User: A tyrosine on a helix of the IPExxxVDY family protein from Avrilella dinanensis marks the site for this 65-residue minibinder. What surrounds it?

Target: MEGQKAKNIIKLNLADSYSDEKTLLAIQSNLEDYRLAFFINTNLHLQLCKEKKDISLNNKQIESRFGHYLYEDEDNYLTWRLIDNHSTSSEKKAETTSTNDLFSQMEENIELTSFLIPELKRFDYLLVIEETDDFFDTENLITHIENIPQVSAVYLADWENLKQEHIERLYF

Starting binder: MSREKLLKRLDNLVDNVKEYSDALEEAVKKGDFDEAEILAKVVAHYKENIPKTIKKLKELEKAEQ

Predicted starting complex, target first:
């Protein structure tokens, strides 16, 4: 009993360490990424800046890319990331097979790589805050983002509702 | 912040200024002045962060001497 309980506590603490150190907000908005980043920066006094390298999802036929903004606030020991949840570009990998076969496979593979976090497909953006603790005021953050014009919804995501494969896409 | 991270951040800030300055020019040419106004503010925001990043690099250089 106690050995199993201690083992369960260790497993929970490791999973809690990955998820409890990170806060995930999903944002529904028709704003372009640079407009949303600017309004987040000005309303929250952050310095999000677009990274040259997008996040990539790959399968055999398609590479999909997702924009990524980063701010490392070392004064407060927080790292902020604004990420597209819908792919911003997809590139066909070169193939010489027949057009009909390639087109059918590409439609399926495009759908599989269209969202970075498919459980949150209704949301256009993800805001990830790394190294958050119990004193991080998530409710105040949500309120500031909800007040941005053309933001229609902000959802505090529950890591338990996401597949591990998808959570790993947010490991930087 | 390490010297490497600060240099990467500076490079990204400069690239964002270039990218959104180009987009601002396009918006002005199209007569889309609502877009141009916001892009001008975006460019200004990135520009003001460049000297802040350079200051941190200079402080690291002084500490290494």
């Amino acid at each position: 009993m106690e050995g199993q309980k201690a083992k369960n506590i260790i497993k929970l603490n490791l999973a809690d360490s990955y998820s409890d150190e990170k806060t995930l907000l999903a944002i529904q908005s028709n704003l372009e990424d640079y407009r949303l980043a600017f309004f987040i920066n000005t309303n929250l006094h952050l310095q999000l800046c677009k990274e040259k390298k997008d996040i990539s999802l790959n399968n055999k036929q398609i590479e999909s890319r997702f924009g990524h903004y980063l701010y490392e606030d070392e004064d407060n020991y927080l790292t902020w990331r604004l990420i597209d949840n819908h792919s911003t570009s997809s590139e066909k990998k070169a193939e010489t097979t027949s057009t009909n076969d390639l087109f059918s496979q590409m439609e399926e593979n495009i759908e599989l790589t269209s969202f970075l976090i498919p459980e949150l497909k209704r949301f256009d953006y993800l805001l990830v805050i790394e190294e958050t603790d119990d004193f991080f005021d998530t409710e105040n953050l949500i309120t500031h983002i909800e007040n941005i014009p053309q933001v229609s919804a902000v959802y505090l995501a529950d890591w338990e509702n996401l597949k591990q494969e998808h959570i790993e896409r947010l490991y930087f | 912040m390490s010297r490497e991270k600060l240099l990467k951040r500076l490079d990204n800030l400069v690239d964002n200024v270039k990218e959104y300055s180009d987009a601002l020019e396009e918006a002005v040419k199209k007569g889309d002045f609502d877009e141009a106004e916001i892009l001008a503010k975006v460019v200004a925001h990135y520009k003001e962060n460049i000297p802040k990043t350079i200051k941190k690099l200079k402080e690291l250089e002084k500490a290494e001497q």

Reply: That is the target's Tyr34, which shares a helical surface with Arg35, Phe38, Phe39 and Asn41. The binder's second helix lies against them, while its first follows the target loop from Gln47 to Lys52 and reaches Glu72. All structures and binding effects here are calculated, not measured.

User: The first candidate combines Leu39→Ile and Val42→Asn. Binder Leu39 rests on target Tyr34, and Val42 on target Phe38. What happens?

Reply: Predicted binding is essentially unchanged. Ile39 still meets Tyr34, while Asn42 trades the ring contact for a hydrogen bond to Tyr34's backbone, perhaps an even exchange. The starting design remains the parent, the best so far, on which the next candidate is built.

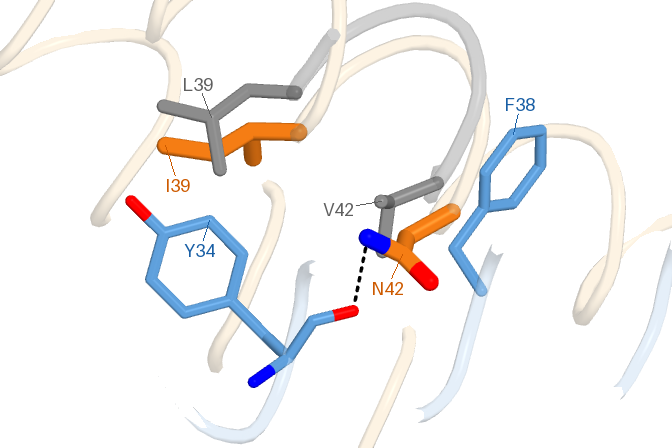
Leu39→Ile and Val42→Asn beside target Tyr34 and Phe38, with old side chains gray, new ones orange and target residues blue. Here and below, any dashes link polar atoms that lie close in one sampled model; the text goes by what most predictions agree on, which may be fewer bonds.

User: Binder Ile38 lies against the target's Arg35, Phe38 and Phe39. What does Ile38→Phe do?

Reply: It improves predicted binding greatly, and this candidate becomes the parent. The new ring keeps those neighbors and also reaches target Tyr34. A longer nonpolar side chain probably fills this aromatic patch better than branched isoleucine.

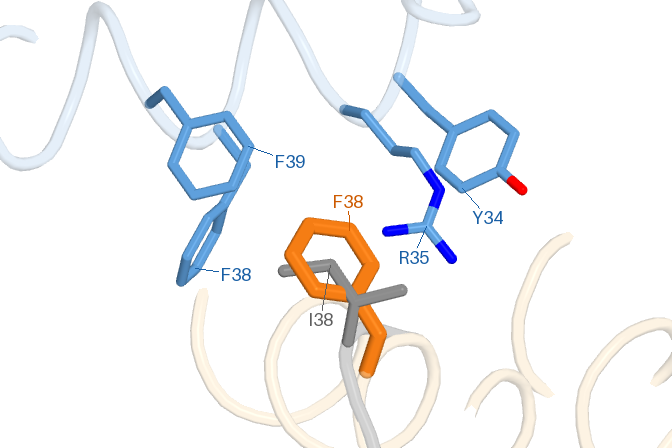
Ile38→Phe among target Tyr34, Arg35, Phe38 and Phe39.

User: What about Arg9→Leu with Asp34→Glu? Binder Arg9 hydrogen-bonds to target Gln47, including its backbone, and Asp34 has no lasting partner.

Reply: Predicted binding is improved, and both swaps carry forward. Leu9 only grazes target Cys49, Glu34 finds no regular partner, and binder Met1 leaves target Glu72. These contacts don't explain the gain, and neither swap can be credited alone.

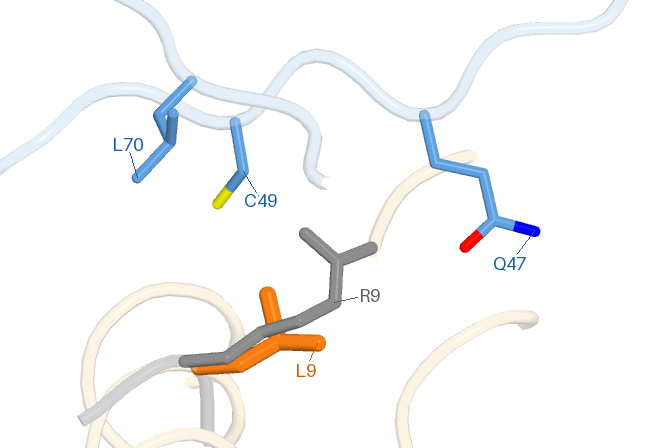
Arg9→Leu near target Gln47, Cys49 and Leu70.

User: Binder Asp11 forms a salt bridge with target Lys52, and Leu39 touches target Tyr34. How do Asp11→Asn and Leu39→Ala fare together?

Reply: Predicted binding is sharply reduced, so the parent stays. Neither new residue keeps a hold on the target. Asparagine lacks the charge that attracts lysine, and alanine is probably too short to reach the tyrosine. Either loss, or both, could be responsible.

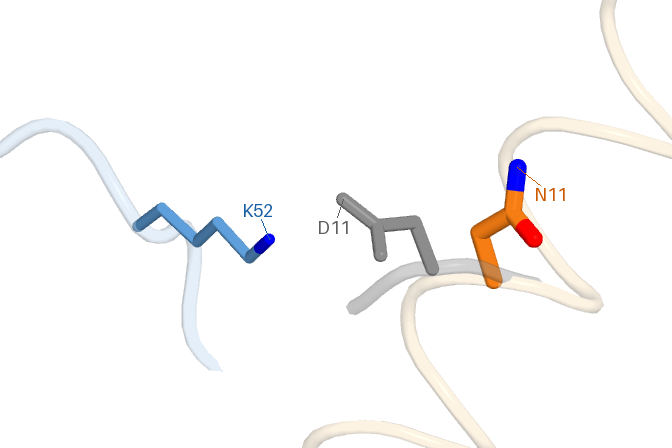
Asp11→Asn beside target Lys52.

User: Suppose the swap is Phe38→Met, replacing the binder ring that sits among target Tyr34, Arg35, Phe38 and Phe39?

Reply: That leaves predicted binding about the same, and the parent keeps phenylalanine. Met38 misses Tyr34 but retains the other neighbors. So neither an aromatic ring nor that tyrosine contact seems essential here, perhaps because a long, flexible nonpolar chain can mold itself to the patch.

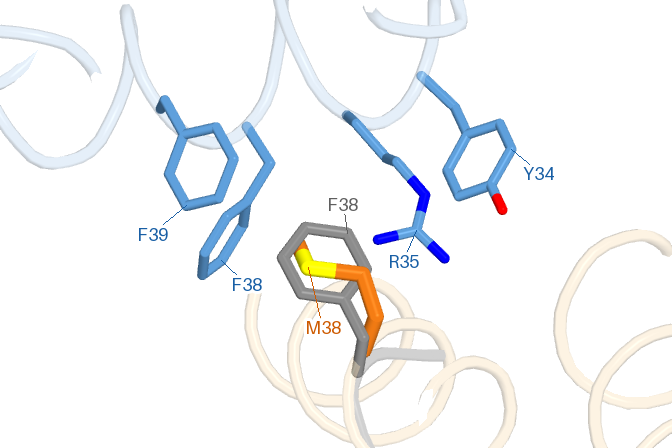
Phe38→Met with target Tyr34, Arg35, Phe38 and Phe39.

User: Binder His45 touches target Phe38 and Asn41, and hydrogen-bonds to the latter. What comes of His45→Met?

Reply: Predicted binding is improved, making this the new parent. Met45 lies against the same residues without the hydrogen bond. Its pliable, nonpolar chain may suit the phenylalanine better, and it costs less to pull out of water than histidine.

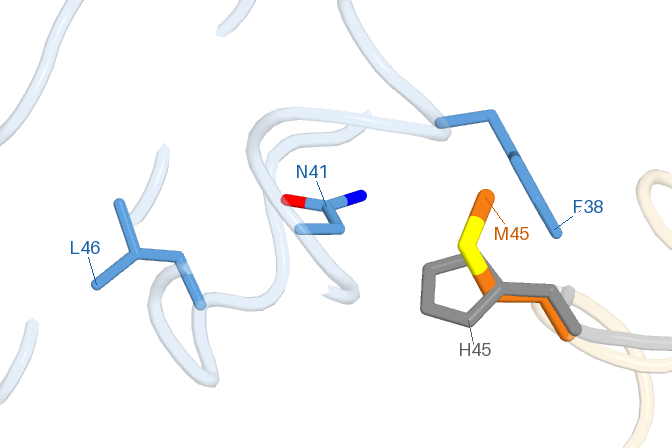
His45→Met near target Phe38, Asn41 and Leu46.

User: Take Leu13→Tyr with Phe38→Ala. Binder Leu13 leans on target Cys49, and binder Phe38 covers the aromatic patch and Arg35.

Reply: The pair reduces predicted binding heavily and is dropped. Tyr13 still touches Cys49, but Ala38 reaches only Arg35. Uncovering the target's rings is a likely cause, although the tyrosine may contribute too.

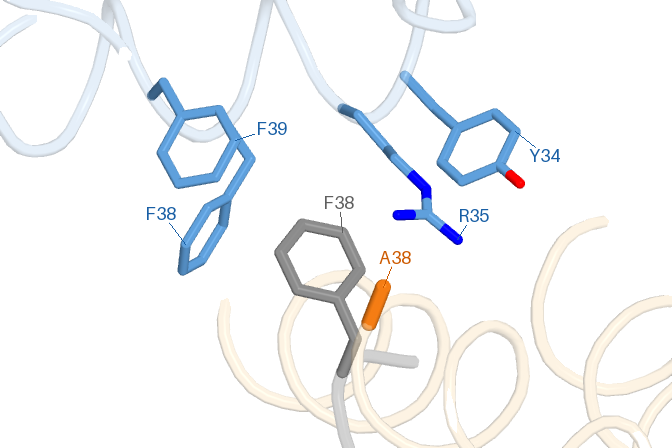
Phe38→Ala facing target Tyr34, Arg35, Phe38 and Phe39.

User: Binder Tyr20 and Leu39 both contact target Tyr34. What if they change together, as Tyr20→Leu and Leu39→Tyr?

Reply: Predicted binding is effectively unchanged, and the parent stands. Both new side chains still meet Tyr34. Tyr39 gains a hydrogen bond to it while binder Glu35 loses its own, so one polar partner may simply replace another.

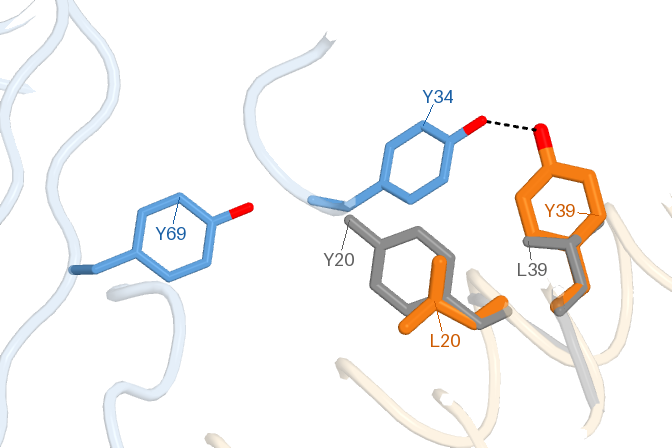
Tyr20→Leu and Leu39→Tyr near target Tyr34 and Tyr69.

User: And Phe38→Met paired with Met45→Ile? Binder Phe38 spans the aromatic patch, while Met45 touches target Phe38 and Asn41.

Reply: Here predicted binding is reduced, so neither is kept. Met38 again misses Tyr34, and Ile45 loses Asn41, though binder Glu34 gains a salt bridge to target Arg35. Since Met38 alone makes little difference on an earlier parent, suspicion falls on isoleucine, which is shorter and stiffer than methionine.

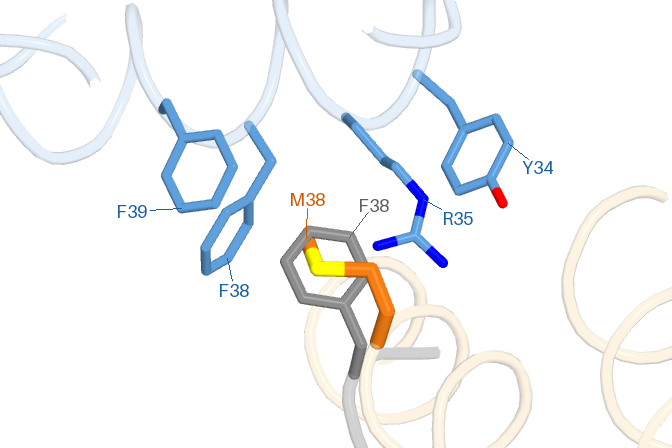
Phe38→Met against target Tyr34, Arg35, Phe38 and Phe39.

User: Binder Met1 rests on target Glu74 and makes a backbone hydrogen bond to it. How does Met1→Trp do alongside Phe38→Leu, at the aromatic patch?

Reply: Predicted binding is greatly reduced, and the parent is retained. Trp1 keeps only the hydrogen bond. Leu38 touches target Arg35, Phe38 and Phe39, just as methionine does, so the identity of its neighbors doesn't explain the drop. Its branched shape may fit poorly, or the tryptophan may be costly.

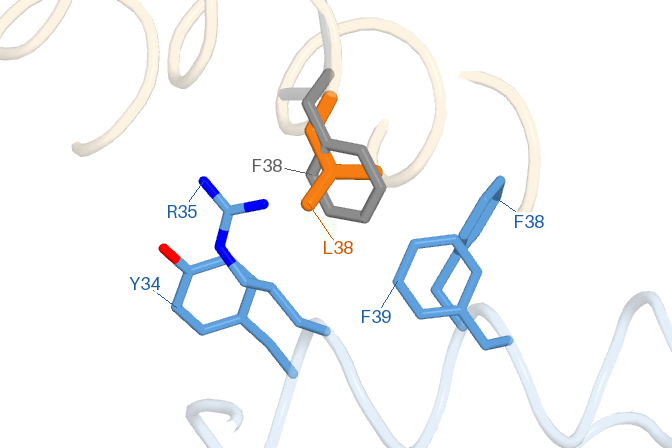
Phe38→Leu amid target Tyr34, Arg35, Phe38 and Phe39.

User: What about Lys5→Leu with Leu13→Tyr? Binder Lys5 lies along target Glu72 in a salt bridge, and Leu13 meets target Cys49.

Reply: With these swaps predicted binding is reduced, and both are discarded. Leu5 has no stable contact, while Tyr13 stays on Cys49. Losing touch with Glu72 is a plausible cause, but the tyrosine's own effect remains unresolved.

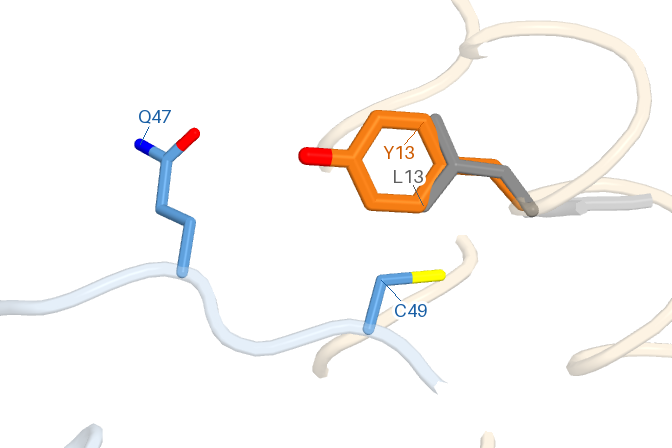
Leu13→Tyr near target Gln47 and Cys49.

User: Consider Met1→Asn and Lys5→Tyr, where the binder's old residues engage target Glu74 and Glu72, respectively.

Reply: Predicted binding is roughly unchanged, leaving the parent in place. Asn1 loses contact, but binder Ser2 hydrogen-bonds to Glu74 and Leu9 settles on target Cys49. Tyr5 lies against target Leu70 and Glu72 and hydrogen-bonds to the latter's backbone. These additions may offset the missing salt bridge.

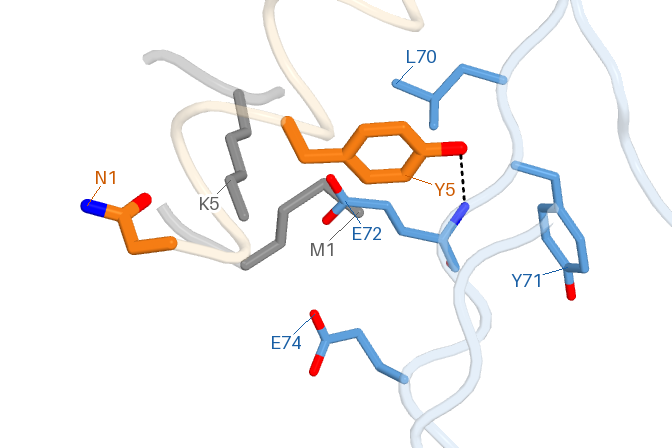
Met1→Asn and Lys5→Tyr along target Leu70, Tyr71, Glu72 and Glu74.

User: Binder Asn12 hydrogen-bonds to target Glu51, and Val42 sits on target Phe38. What follows from lengthening both, with Asn12→Gln and Val42→Leu?

Reply: A large reduction in predicted binding, so the parent holds. Gln12 keeps the hydrogen bond and also rests against Glu51. Leu42 extends to target Tyr34 as well as Phe38, while binder Leu39 loses Tyr34. Crowding is a possible reason, though the swaps can't be separated.

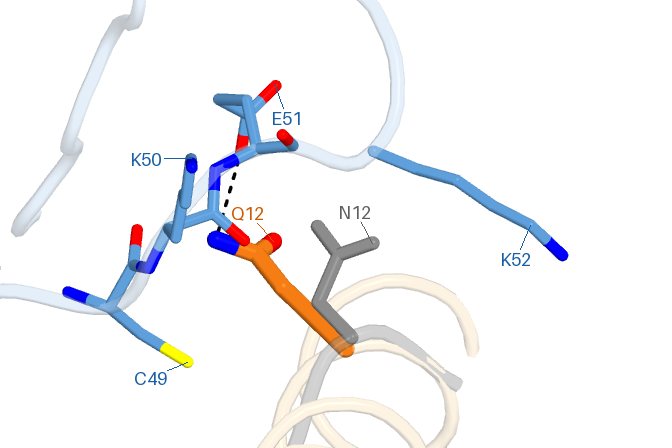
Asn12→Gln beside target Cys49, Lys50, Glu51 and Lys52.

User: How about Lys8→Arg with Phe38→Tyr? Binder Lys8 makes a salt bridge with target Glu51, and binder Phe38 occupies the aromatic patch.

Reply: Predicted binding is strongly reduced, and the candidate is set aside. The modelled complex is too uncertain for its contacts to be read. An added hydroxyl might be hard to accommodate among the rings, but that is conjecture, and the arginine could also matter.

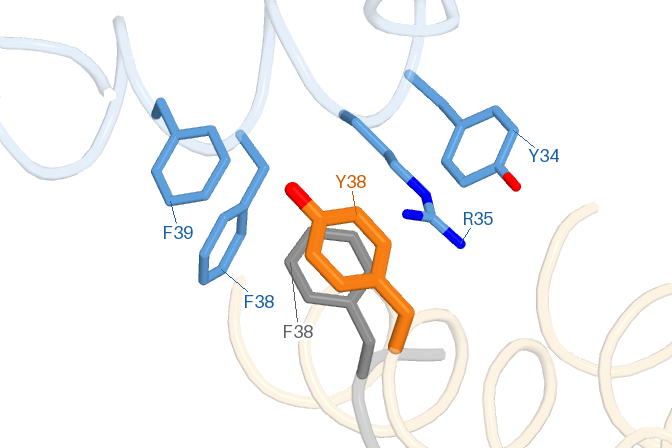
Phe38→Tyr with target Tyr34, Arg35, Phe38 and Phe39.

User: Binder Tyr20 touches target Tyr34, while Ala23 has no consistent contact. What do Tyr20→Phe and Ala23→Met give?

Reply: They give improved predicted binding and a new parent. Phe20 stays on Tyr34, and Met23 now reaches it too. Elsewhere, binder Asn16 contacts target Cys49, Glu19 forms a salt bridge with target Lys50, and Tyr46 hydrogen-bonds to the backbone of target Leu48. Fuller nonpolar cover around Tyr34 may help seat the binder, with credit going to the pair.

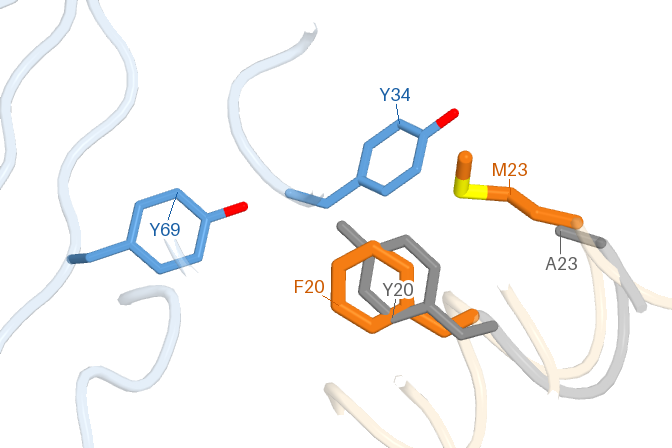
Tyr20→Phe and Ala23→Met near target Tyr34 and Tyr69.

User: Binder Leu39 also borders target Tyr34. What does Leu39→Trp do on its own?

Reply: It reduces predicted binding substantially, so leucine stays. Trp39 touches Tyr34, but binder Met23 no longer does, and the Asn16 contact with Cys49 and the Glu19 bridge to Lys50 disappear. Tyrosine is tolerated here in an earlier pair, so the still bulkier tryptophan may exceed the room left beside Met23.

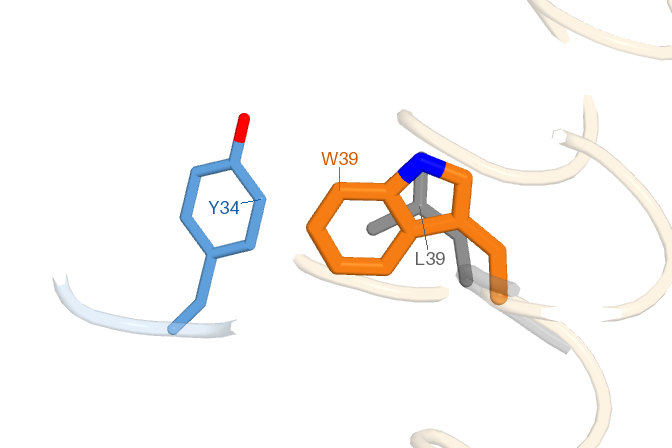
Leu39→Trp next to target Tyr34.

User: And Phe38→Asn, replacing the binder ring that contacts target Tyr34, Arg35, Phe38 and Phe39?

Reply: Predicted binding is reduced, and the parent is kept. Asn38 touches only Arg35. Binder Glu35 also loses its salt bridge to that arginine and sits near target Glu32, a like charge. A short polar side chain seems a poor cover for the rings.

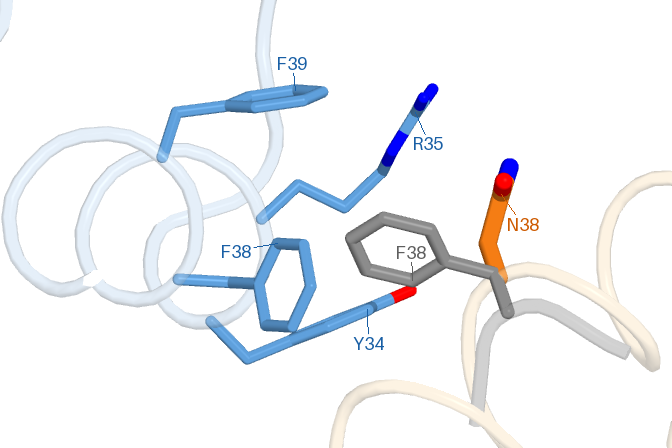
Phe38→Asn opposite target Tyr34, Arg35, Phe38 and Phe39.

User: Which design comes out best overall?

Reply: The one carrying Arg9→Leu, Tyr20→Phe, Ala23→Met, Asp34→Glu, Ile38→Phe and His45→Met. Its predicted binding is greatly improved over the start, and its interface is modelled with confidence.

Final binder: MSREKLLKLLDNLVDNVKEFSDMLEEAVKKGDFEEAEFLAKVVAMYKENIPKTIKKLKELEKAEQ

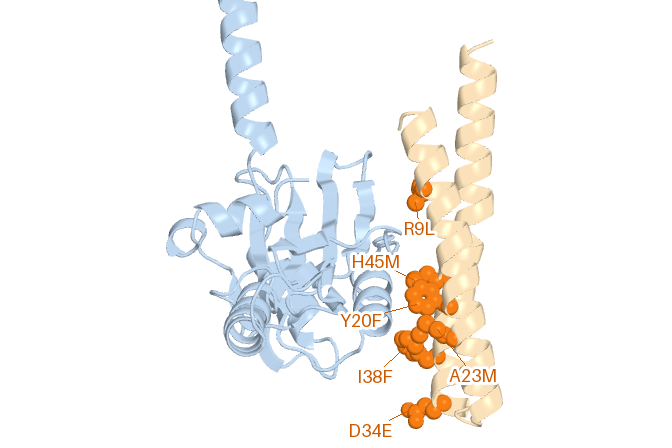
The whole final complex, with the target pale blue, the binder pale orange and side chains that differ from the start as orange spheres.

User: So what does this target want from a binder?

Reply: The predictions favor nonpolar cover for its aromatic helix. Binder position 38 gives the clearest evidence: phenylalanine does well, methionine is comparable, and isoleucine and asparagine fall short. Methionine suits position 45, against target Phe38 and Asn41. Around target Tyr34, they favor binder Phe20 and Met23 together, with Leu39 alongside and the compact Val42 nearby.

Along the target's loops and strand, the favored design keeps complementary polar partners: binder Asp11 for Lys52, Glu19 for Lys50, Asn12 for Glu51 and Lys5 for Glu72. Binder Leu13 and Tyr46 cover target Cys49. None of these is varied alone, so their individual worth is less certain.

The predictions argue against tryptophan at binder position 39 and a short polar residue at 38. Paired swaps also suggest caution with alanine, leucine or tyrosine at 38, alanine at 39, isoleucine at 45, tyrosine at 13, lengthening 12 and 42 together, and removing a salt bridge with nothing to replace it.